# A nanobody against a plant stress-response A/B barrel protein

The starting design is a nanobody that rests its three binding loops, the CDRs, against helices and neighboring strands of a stress-response A/B barrel domain-containing protein from flowering plants (Mesangiospermae).

Target: MEEGEVKHIVLAKFKESVSEEEIQESIKQYANLVNLVPSMKAFSWGKDLSKENMQQGFTHVFESTFESTQGVAEYVSHPSHVEYATLLLSQLDNVIVVDYKPTPVRL

Starting nanobody: EVQLVESGGGLVQPGRSLTLSCAASGFDFENFLMGWYRQAPGKQRELVAAISETFTYYADSVKGRFTISRDNAKNSIYLQMNSLRPEDTALYYCAAINLRTFIKYWGQGTQVTVSS

Modelled complex:
């Protein structure tokens, strides 16, 4: 059986001491993992736009795409990811990580 | 069950050294990022140093003065703190961090106070 793509989602709250300039540099390093880690196929990010204050303090969403769960496992242990994850951990107050395979919906 | 026990804190004069130790149990030590965080009064915890099998990290504020090391046979990490300054005064926590989920496990902390 063929396995579909896996989305690796990181919800992040940066520390108040981390400037916007530092956040943008961190995001560039995150994006560059696509070039350094073979199993990482795509990356995108965004800031929370909600007005209802239901984001529970999270301000940023990061999305990475892998071809399989094995691809995620290879990414997690990859030295470039370990190095970047350590930087990111130094910058965050809080984080949630979710992996899922998109299920198409036909209506 | 994850357990982390710190020791080695104390009161020291500026310019002196301390070694912190953290004994870990209840997980596969070799598959986590191990680290030292510190928290000064009224401030958030900050990552000071971290170590895995292949990688070490130091915050800019301690680089060149602090050295993290690990002993897999004893399931322990150490923080050698040289040339201590008053701004290093904080509660120091050992942490074990799952690199997939970023879930952190904490010790109880050990106080380091640097003052004349």
């Amino acid at each position: 059986m063929e396995e579909g793509e896996v989305k690796h989602i990181v919800l992040a709250k940066f520390k108040e001491s981390v400037s916007e300039e530092e956040i943008q540099e961190s995001i560039k390093q995150y994006a560059n993992l696509v070039n350094l880690v073979p199993s990482m196929k795509a990356f995108s990010w965004g800031k929370d736009l909600s007005k209802e204050n239901m984001q529970q303090g999270f301000t940023h969403v990061f999305e990475s795409t892998f071809e399989s769960t094995q691809g995620v496992a290879e990414y997690v242990s990859h030295p470039s990811h370990v190095e970047y994850a350590t930087l990111l951990l130094s910058q965050l107050d809080n984080v949630i990580v979710v992996d899922y395979k998109p299920t198409p919906v036909r209506l | 069950e994850v357990q982390l026990v710190e020791s080695g804190g104390g009161l020291v004069q500026p310019g002196r050294s301390l070694t912190l130790s953290c004994a870990a149990s209840g997980f596969d030590f070799e598959n986590f990022l191990m680290g030292w965080y510190r928290q000064a009064p009224g401030k958030q915890r900050e990552l000071v140093a971290a170590i895995s099998e292949t990688f070490t990290y130091y915050a800019d504020s301690v680089k060149g003065r602090f050295t993290i090391s690990r002993d897999n046979a004893k399931n322990s990490i150490y923080l050698q703190m040289n040339s201590l300054r008053p701004e290093d005064t904080a509660l120091y926590y050992c942490a074990a961090i799952n690199l997939r989920t970023f879930i952190k496990y904490w010790g109880q902390g050990t106080q380091v106070t640097v003052s004349s």

Numbering is sequential along each chain rather than by an antibody scheme. The binder's Leu33 (CDR1), Phe55 and Tyr57 (CDR2) gather around target Thr86, while framework Leu47 meets target Ser90. In CDR3, Ile97, Leu99 and Phe102 cover hydrophobic target residues, and Arg100 forms a salt bridge with target Asp99. All structures and binding outcomes here are computed predictions, not laboratory measurements.

## Phenylalanine 102 to tyrosine

Binder Phe102 lies against target Ala85, Leu88, Leu89, Val95 and Val97. Does adding a hydroxyl help?

Predicted binding is essentially unchanged, so the starting design stays. Tyrosine hydrogen-bonds to target His81 but loses Leu88, perhaps an even trade.

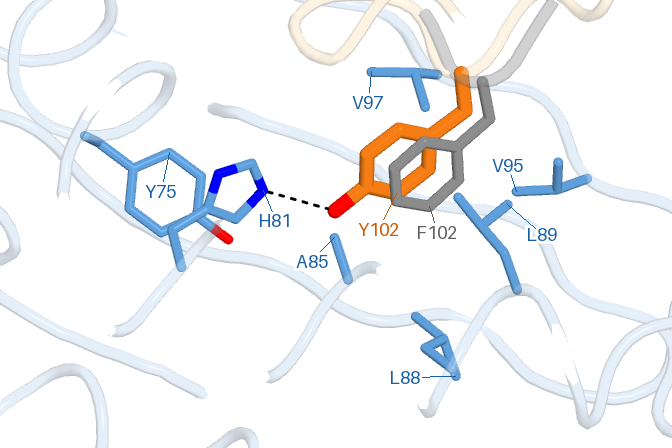
Phenylalanine 102 to tyrosine near target His81 and Leu89, with the old side chain gray, the new orange and the target blue. The close-ups each come from a single predicted structure, whose polar contacts are dashed; the text goes by what most predictions agree on, which may be fewer bonds.

## Tyrosine 57 to tryptophan

Binder Tyr57 rests on target Thr86. What does the larger tryptophan do?

It is predicted to improve binding and is carried forward. Trp57 reaches both Thr86 and Ser90, probably covering more of the target helix.

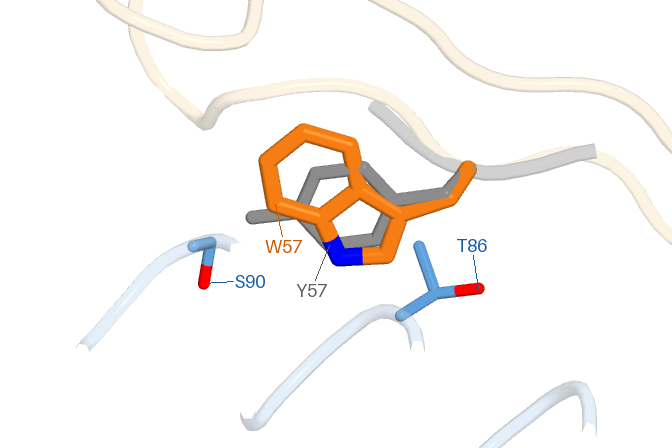
Tyrosine 57 to tryptophan beside target Thr86 and Ser90.

## Threonine 101 to serine, phenylalanine 102 to tyrosine

Binder Thr101 grazes target Val97, and Phe102 occupies the hydrophobic patch around it. How do serine and tyrosine fare together?

The pair is computed to be favorable, and both are kept. Ser101 still only brushes Val97, while Tyr102 adds a hydrogen bond to target His81. That bond may help, but tyrosine alone made no difference earlier, so neither substitution can take sole credit.

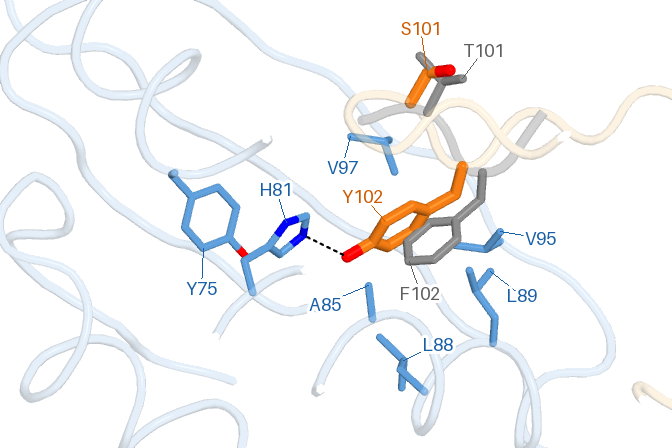
Threonine 101 to serine and phenylalanine 102 to tyrosine near target His81 and Val97.

## Serine 52 to phenylalanine

Ser52 in CDR2 scarcely reaches target Val82. What happens with a bulky ring here?

The mutant is predicted to bind much more tightly and becomes the best design so far. Phe52 and binder Phe55 both press against Val82, suggesting a gain from burying this hydrophobic side chain. Binder Arg100 also gains target Val72, while Leu33 eases off target Thr86.

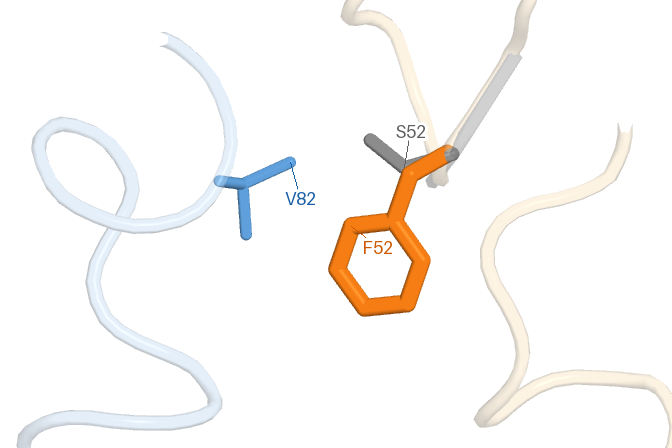
Serine 52 to phenylalanine beside target Val82.

## Aspartate 28 to serine, tyrosine 102 to leucine

Asp28 in CDR1 has no lasting target contact, whereas Tyr102 engages target His81 and the hydrophobic patch. What follows from serine and leucine?

Together they are predicted to impair binding and are dropped. Leu102 retains target Leu89, Val95 and Val97 but loses His81 and Ala85, and Arg100 leaves target Val72. The missing tyrosine is the likelier cause, though it is not isolated.

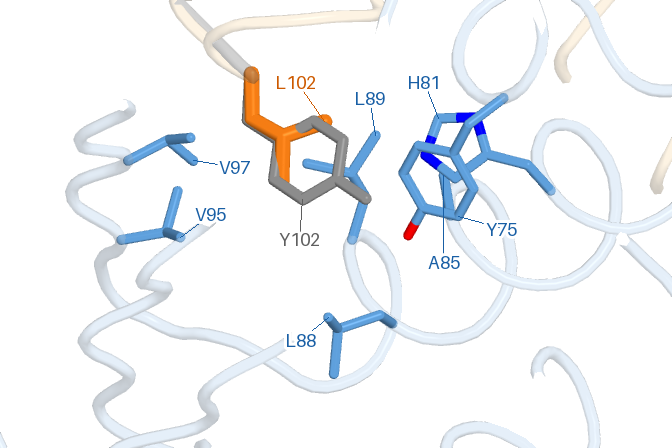
Tyrosine 102 to leucine near target His81, Ala85 and Leu89.

## Glutamate 30 to threonine

Glu30 in CDR1 makes no consistent contact with the target. Does removing its charge matter?

Computed binding stays about level, and glutamate remains. Thr30 also finds no partner, which may explain the indifference, although binder Leu33 regains target Thr86.

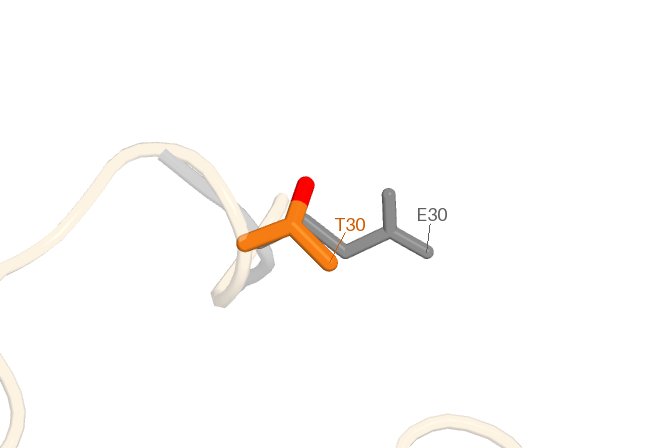
Glutamate 30 to threonine, with no target residue close enough to draw.

## Phenylalanine 55 to arginine

Binder Phe55 spans target Val82, Glu83 and Thr86. How does a positive charge fare beside that glutamate?

Arginine is predicted to destabilize the complex severely and is discarded. It lies against target Pro79 without pairing with Glu83, while binder Ile97 and Arg100 lose target Leu89 and Val72, respectively. A flat ring apparently suits this helix surface better.

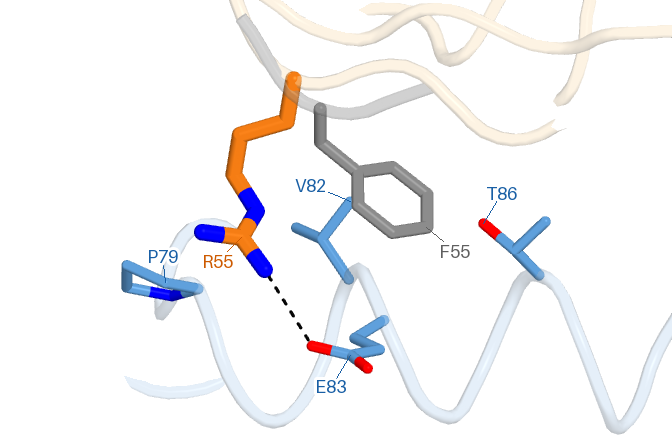
Phenylalanine 55 to arginine near target Pro79, Val82 and Glu83.

## Phenylalanine 55 to tyrosine, serine 101 to lysine

Binder Phe55 covers the helix around target Val82, and Ser101 skims target Val97. What do an added hydroxyl and a lysine bring?

This mutant is predicted to bind far more weakly and is set aside. It cannot be placed reliably on the target, so contacts cannot show which substitution is responsible.

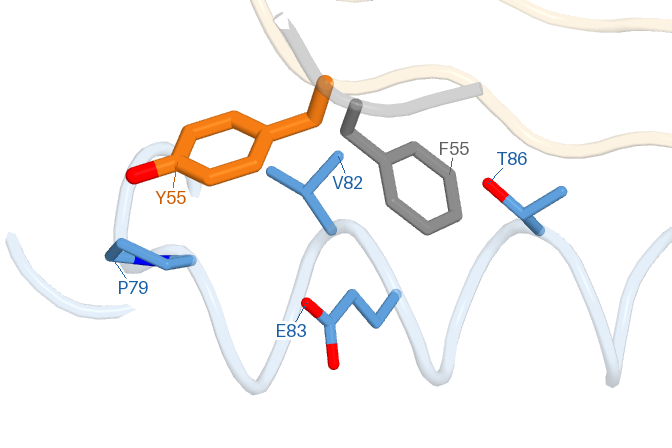
Phenylalanine 55 to tyrosine near target Val82, Glu83 and Thr86.

## Leucine 33 to aspartate, alanine 50 to proline

Binder Leu33 and Ala50 lightly touch target Thr86, and Leu33 also brushes target Leu89. What happens with aspartate and proline?

The pair is computed to be strongly unfavorable and is not kept. No dependable binding arrangement emerges. Burying a charge or distorting the backbone with proline could each be the cause.

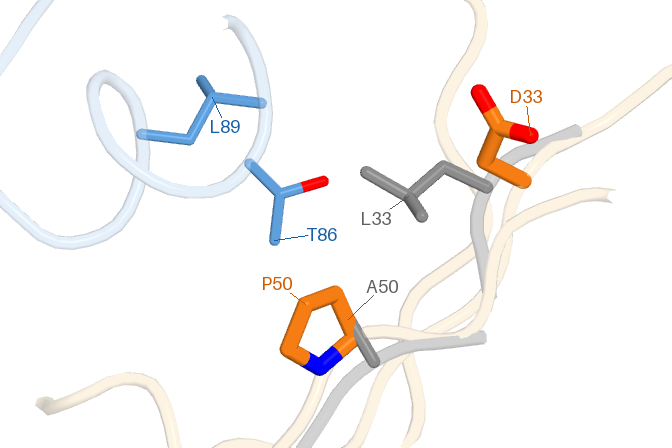
Leucine 33 to aspartate and alanine 50 to proline, overlaid on the earlier pose near target Thr86 and Leu89.

## Tyrosine 102 to serine

Binder Tyr102 offers its hydroxyl to target His81 and its ring to the hydrophobic patch. How does serine, a smaller hydroxyl bearer, compare?

It is predicted to impair binding greatly, so tyrosine stays. The binder's placement becomes uncertain; serine is presumably too short to reach His81 or cover the patch.

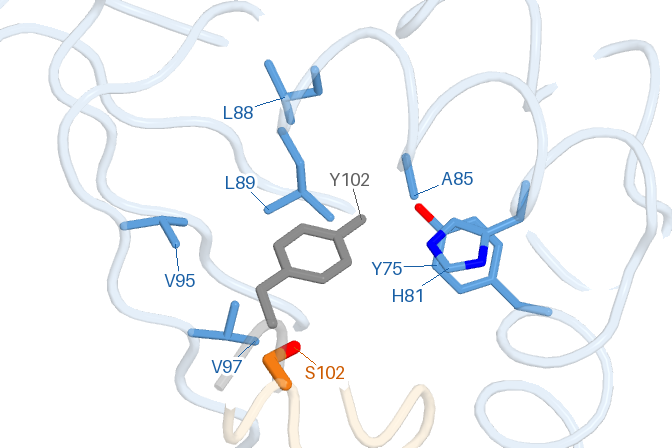
Tyrosine 102 to serine, overlaid on the earlier pose near target His81 and Leu89.

## Alanine 50 to leucine

Ala50 in CDR2 only just reaches target Thr86. What does a longer hydrophobic side chain do?

Much weaker binding is predicted, and alanine is retained. The nanobody sits differently, with Leu50 against target Val82 and Glu83, suggesting that the earlier arrangement lacks room for leucine.

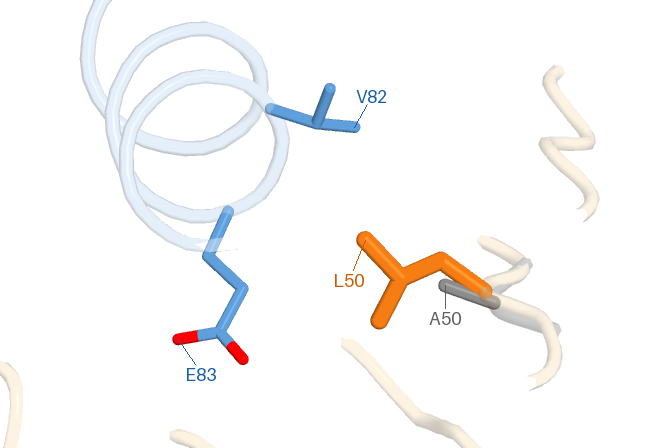
Alanine 50 to leucine near target Val82 and Glu83, with the old binder overlaid on the new pose.

## Phenylalanine 52 to methionine, phenylalanine 55 to asparagine

Both binder rings meet target Val82, and Phe55 extends to Glu83 and Thr86. How do methionine and asparagine compare?

They are predicted to destabilize the complex greatly, and neither is kept. Met52 holds Val82, joined by binder Leu99, but Asn55 has no stable contact and Arg100 loses target Val72. The vacated helix surface is a plausible cause.

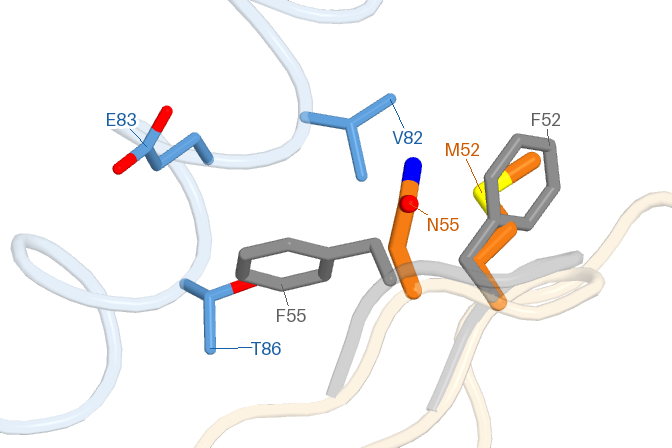
Phenylalanine 52 to methionine and phenylalanine 55 to asparagine near target Val82, Glu83 and Thr86.

## Leucine 99 to methionine, arginine 100 to methionine

Binder Leu99 skims target Val76, His81, Val82 and Ala85, while Arg100 meets target Val72, Val76 and Asp99. What do two methionines change?

The computed effect is strongly unfavorable, and both are dropped. Met99 keeps the same light contacts, but Met100 retains only Val76. Losing the Asp99 salt bridge probably matters, although the substitutions are not tested separately.

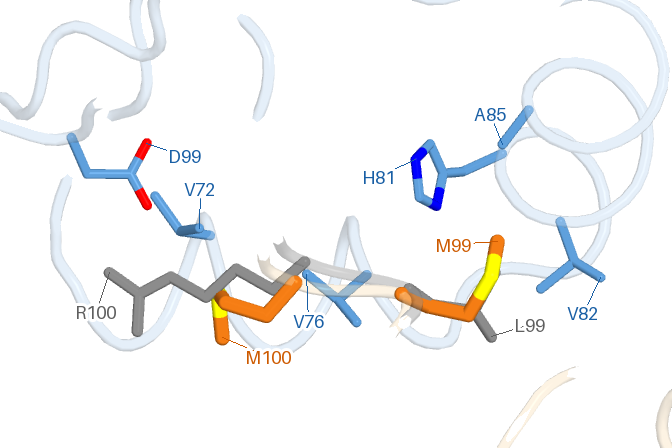
Leucine 99 to methionine and arginine 100 to methionine near target Val76, Val82 and Asp99.

## Phenylalanine 55 to glutamine

Binder Phe55 lies across target Val82, Glu83 and Thr86 without hydrogen bonding. What does glutamine's amide offer?

The mutant is predicted to bind much more weakly and is rejected. Gln55 hydrogen-bonds to the target's Pro79 backbone and touches Val82, but leaves Glu83 and Thr86. Binder Phe52 gains target Ser77, while Ile97 loses target Leu89. The new bond seemingly cannot replace the ring's coverage.

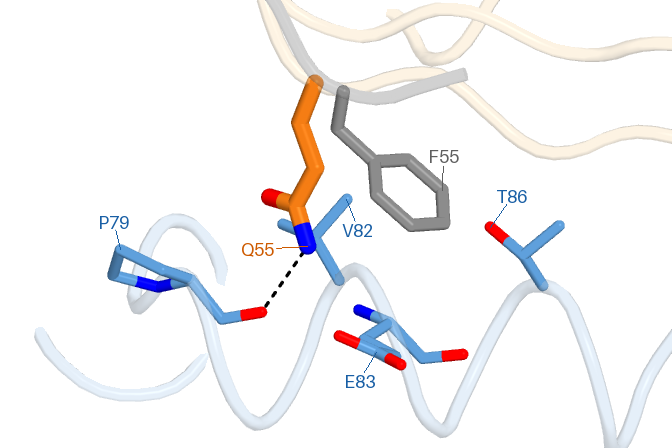
Phenylalanine 55 to glutamine near target Pro79 and Val82.

## Isoleucine 103 to tyrosine

Ile103 in CDR3 has no persistent target contact. Does tyrosine make a difference?

It is predicted to stabilize the complex and joins the best design so far. Tyr103 likewise lacks a target partner, while binder Leu99 gains target Val82 and Arg100 loses target Val72. These contacts do not clearly explain the gain; an effect on loop shape is possible.

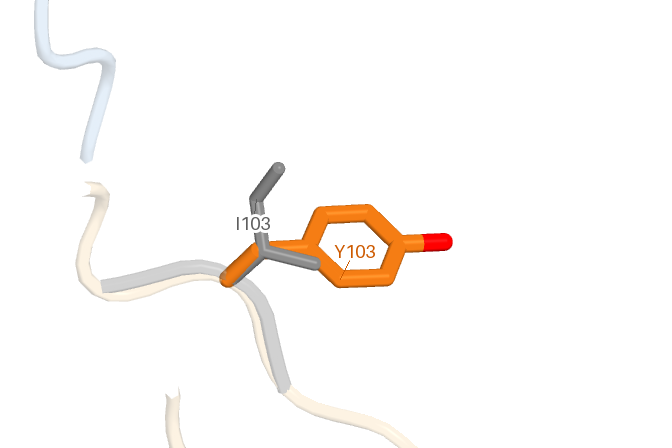
Isoleucine 103 to tyrosine, with no target residue close enough to draw.

## Tryptophan 57 to glutamine

Binder Trp57 covers target Thr86 and Ser90. Does glutamine suit these polar neighbors?

The substitution is predicted to impair binding, so tryptophan stays. Gln57 hydrogen-bonds to Thr86 and Phe52 gains target Ser77, but framework Leu47 leaves Ser90. Hydrogen bonds from binder Gln44 to target Asp93 and from the binder's Arg45 backbone to target Lys15 also disappear. The large ring may help seat the framework.

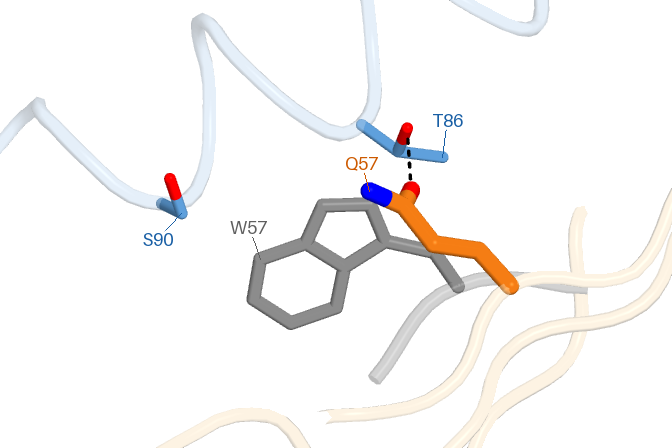
Tryptophan 57 to glutamine beside target Thr86 and Ser90.

## Phenylalanine 55 to asparagine

Binder Phe55 contacts target Val82, Glu83 and Thr86. How does asparagine fare with Phe52 left in place?

It is computed to be highly unfavorable and is not adopted. Asn55 merely grazes target Pro79 and Val82, and binder Ile97 loses target Leu89. As with arginine and glutamine, losing the ring seems to loosen the wider interface.

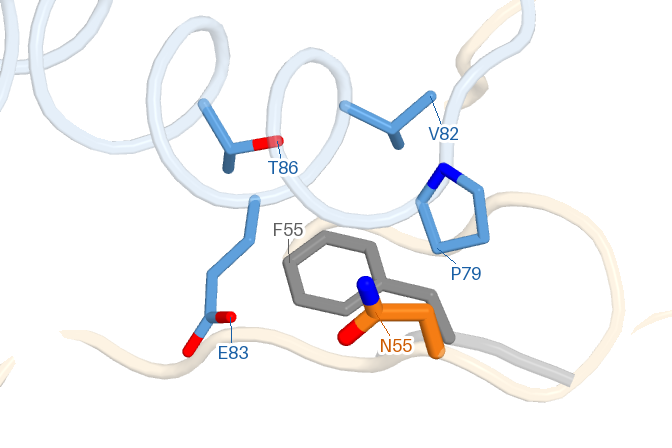
Phenylalanine 55 to asparagine near target Pro79, Val82 and Thr86.

## The final design and what the target wants

The best design overall combines serine 52 to phenylalanine, tyrosine 57 to tryptophan, threonine 101 to serine, phenylalanine 102 to tyrosine and isoleucine 103 to tyrosine. It is predicted to bind far more tightly than the start, with a confidently modelled interface.

Final nanobody: EVQLVESGGGLVQPGRSLTLSCAASGFDFENFLMGWYRQAPGKQRELVAAIFETFTWYADSVKGRFTISRDNAKNSIYLQMNSLRPEDTALYYCAAINLRSYYKYWGQGTQVTVSS

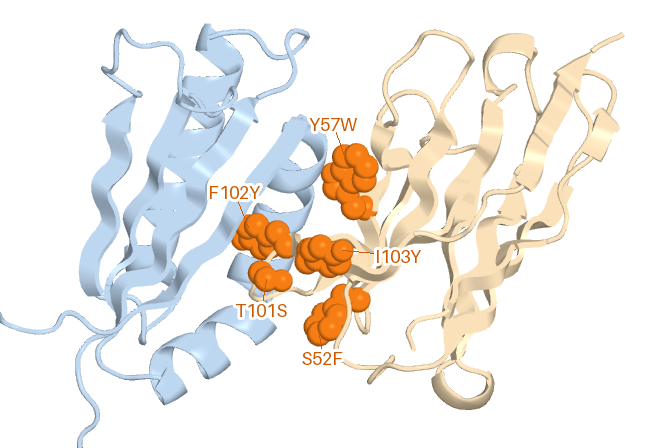
The final complex, with the target pale blue, the binder pale orange and the substituted side chains as orange spheres.

The predictions favor aromatic coverage of the target's helical surface from Val82 to Ser90, supplied by binder Phe52, Phe55 and Trp57. In CDR3 they favor a ring at 102 over target Leu89, Val95 and Val97, with tyrosine also bonding to His81, and probably arginine at 100 opposite target Asp99. The binder's hydrophobic Leu47, Ile97 and Leu99 and its framework hydrogen bonds complete the interface, while Tyr103 appears to help indirectly.

They disfavor polar or charged replacements for the ring at binder position 55, glutamine at 57, a small side chain at 102 and added bulk at 50. On this target, trading an aromatic ring for a new hydrogen bond is predicted to be a poor exchange.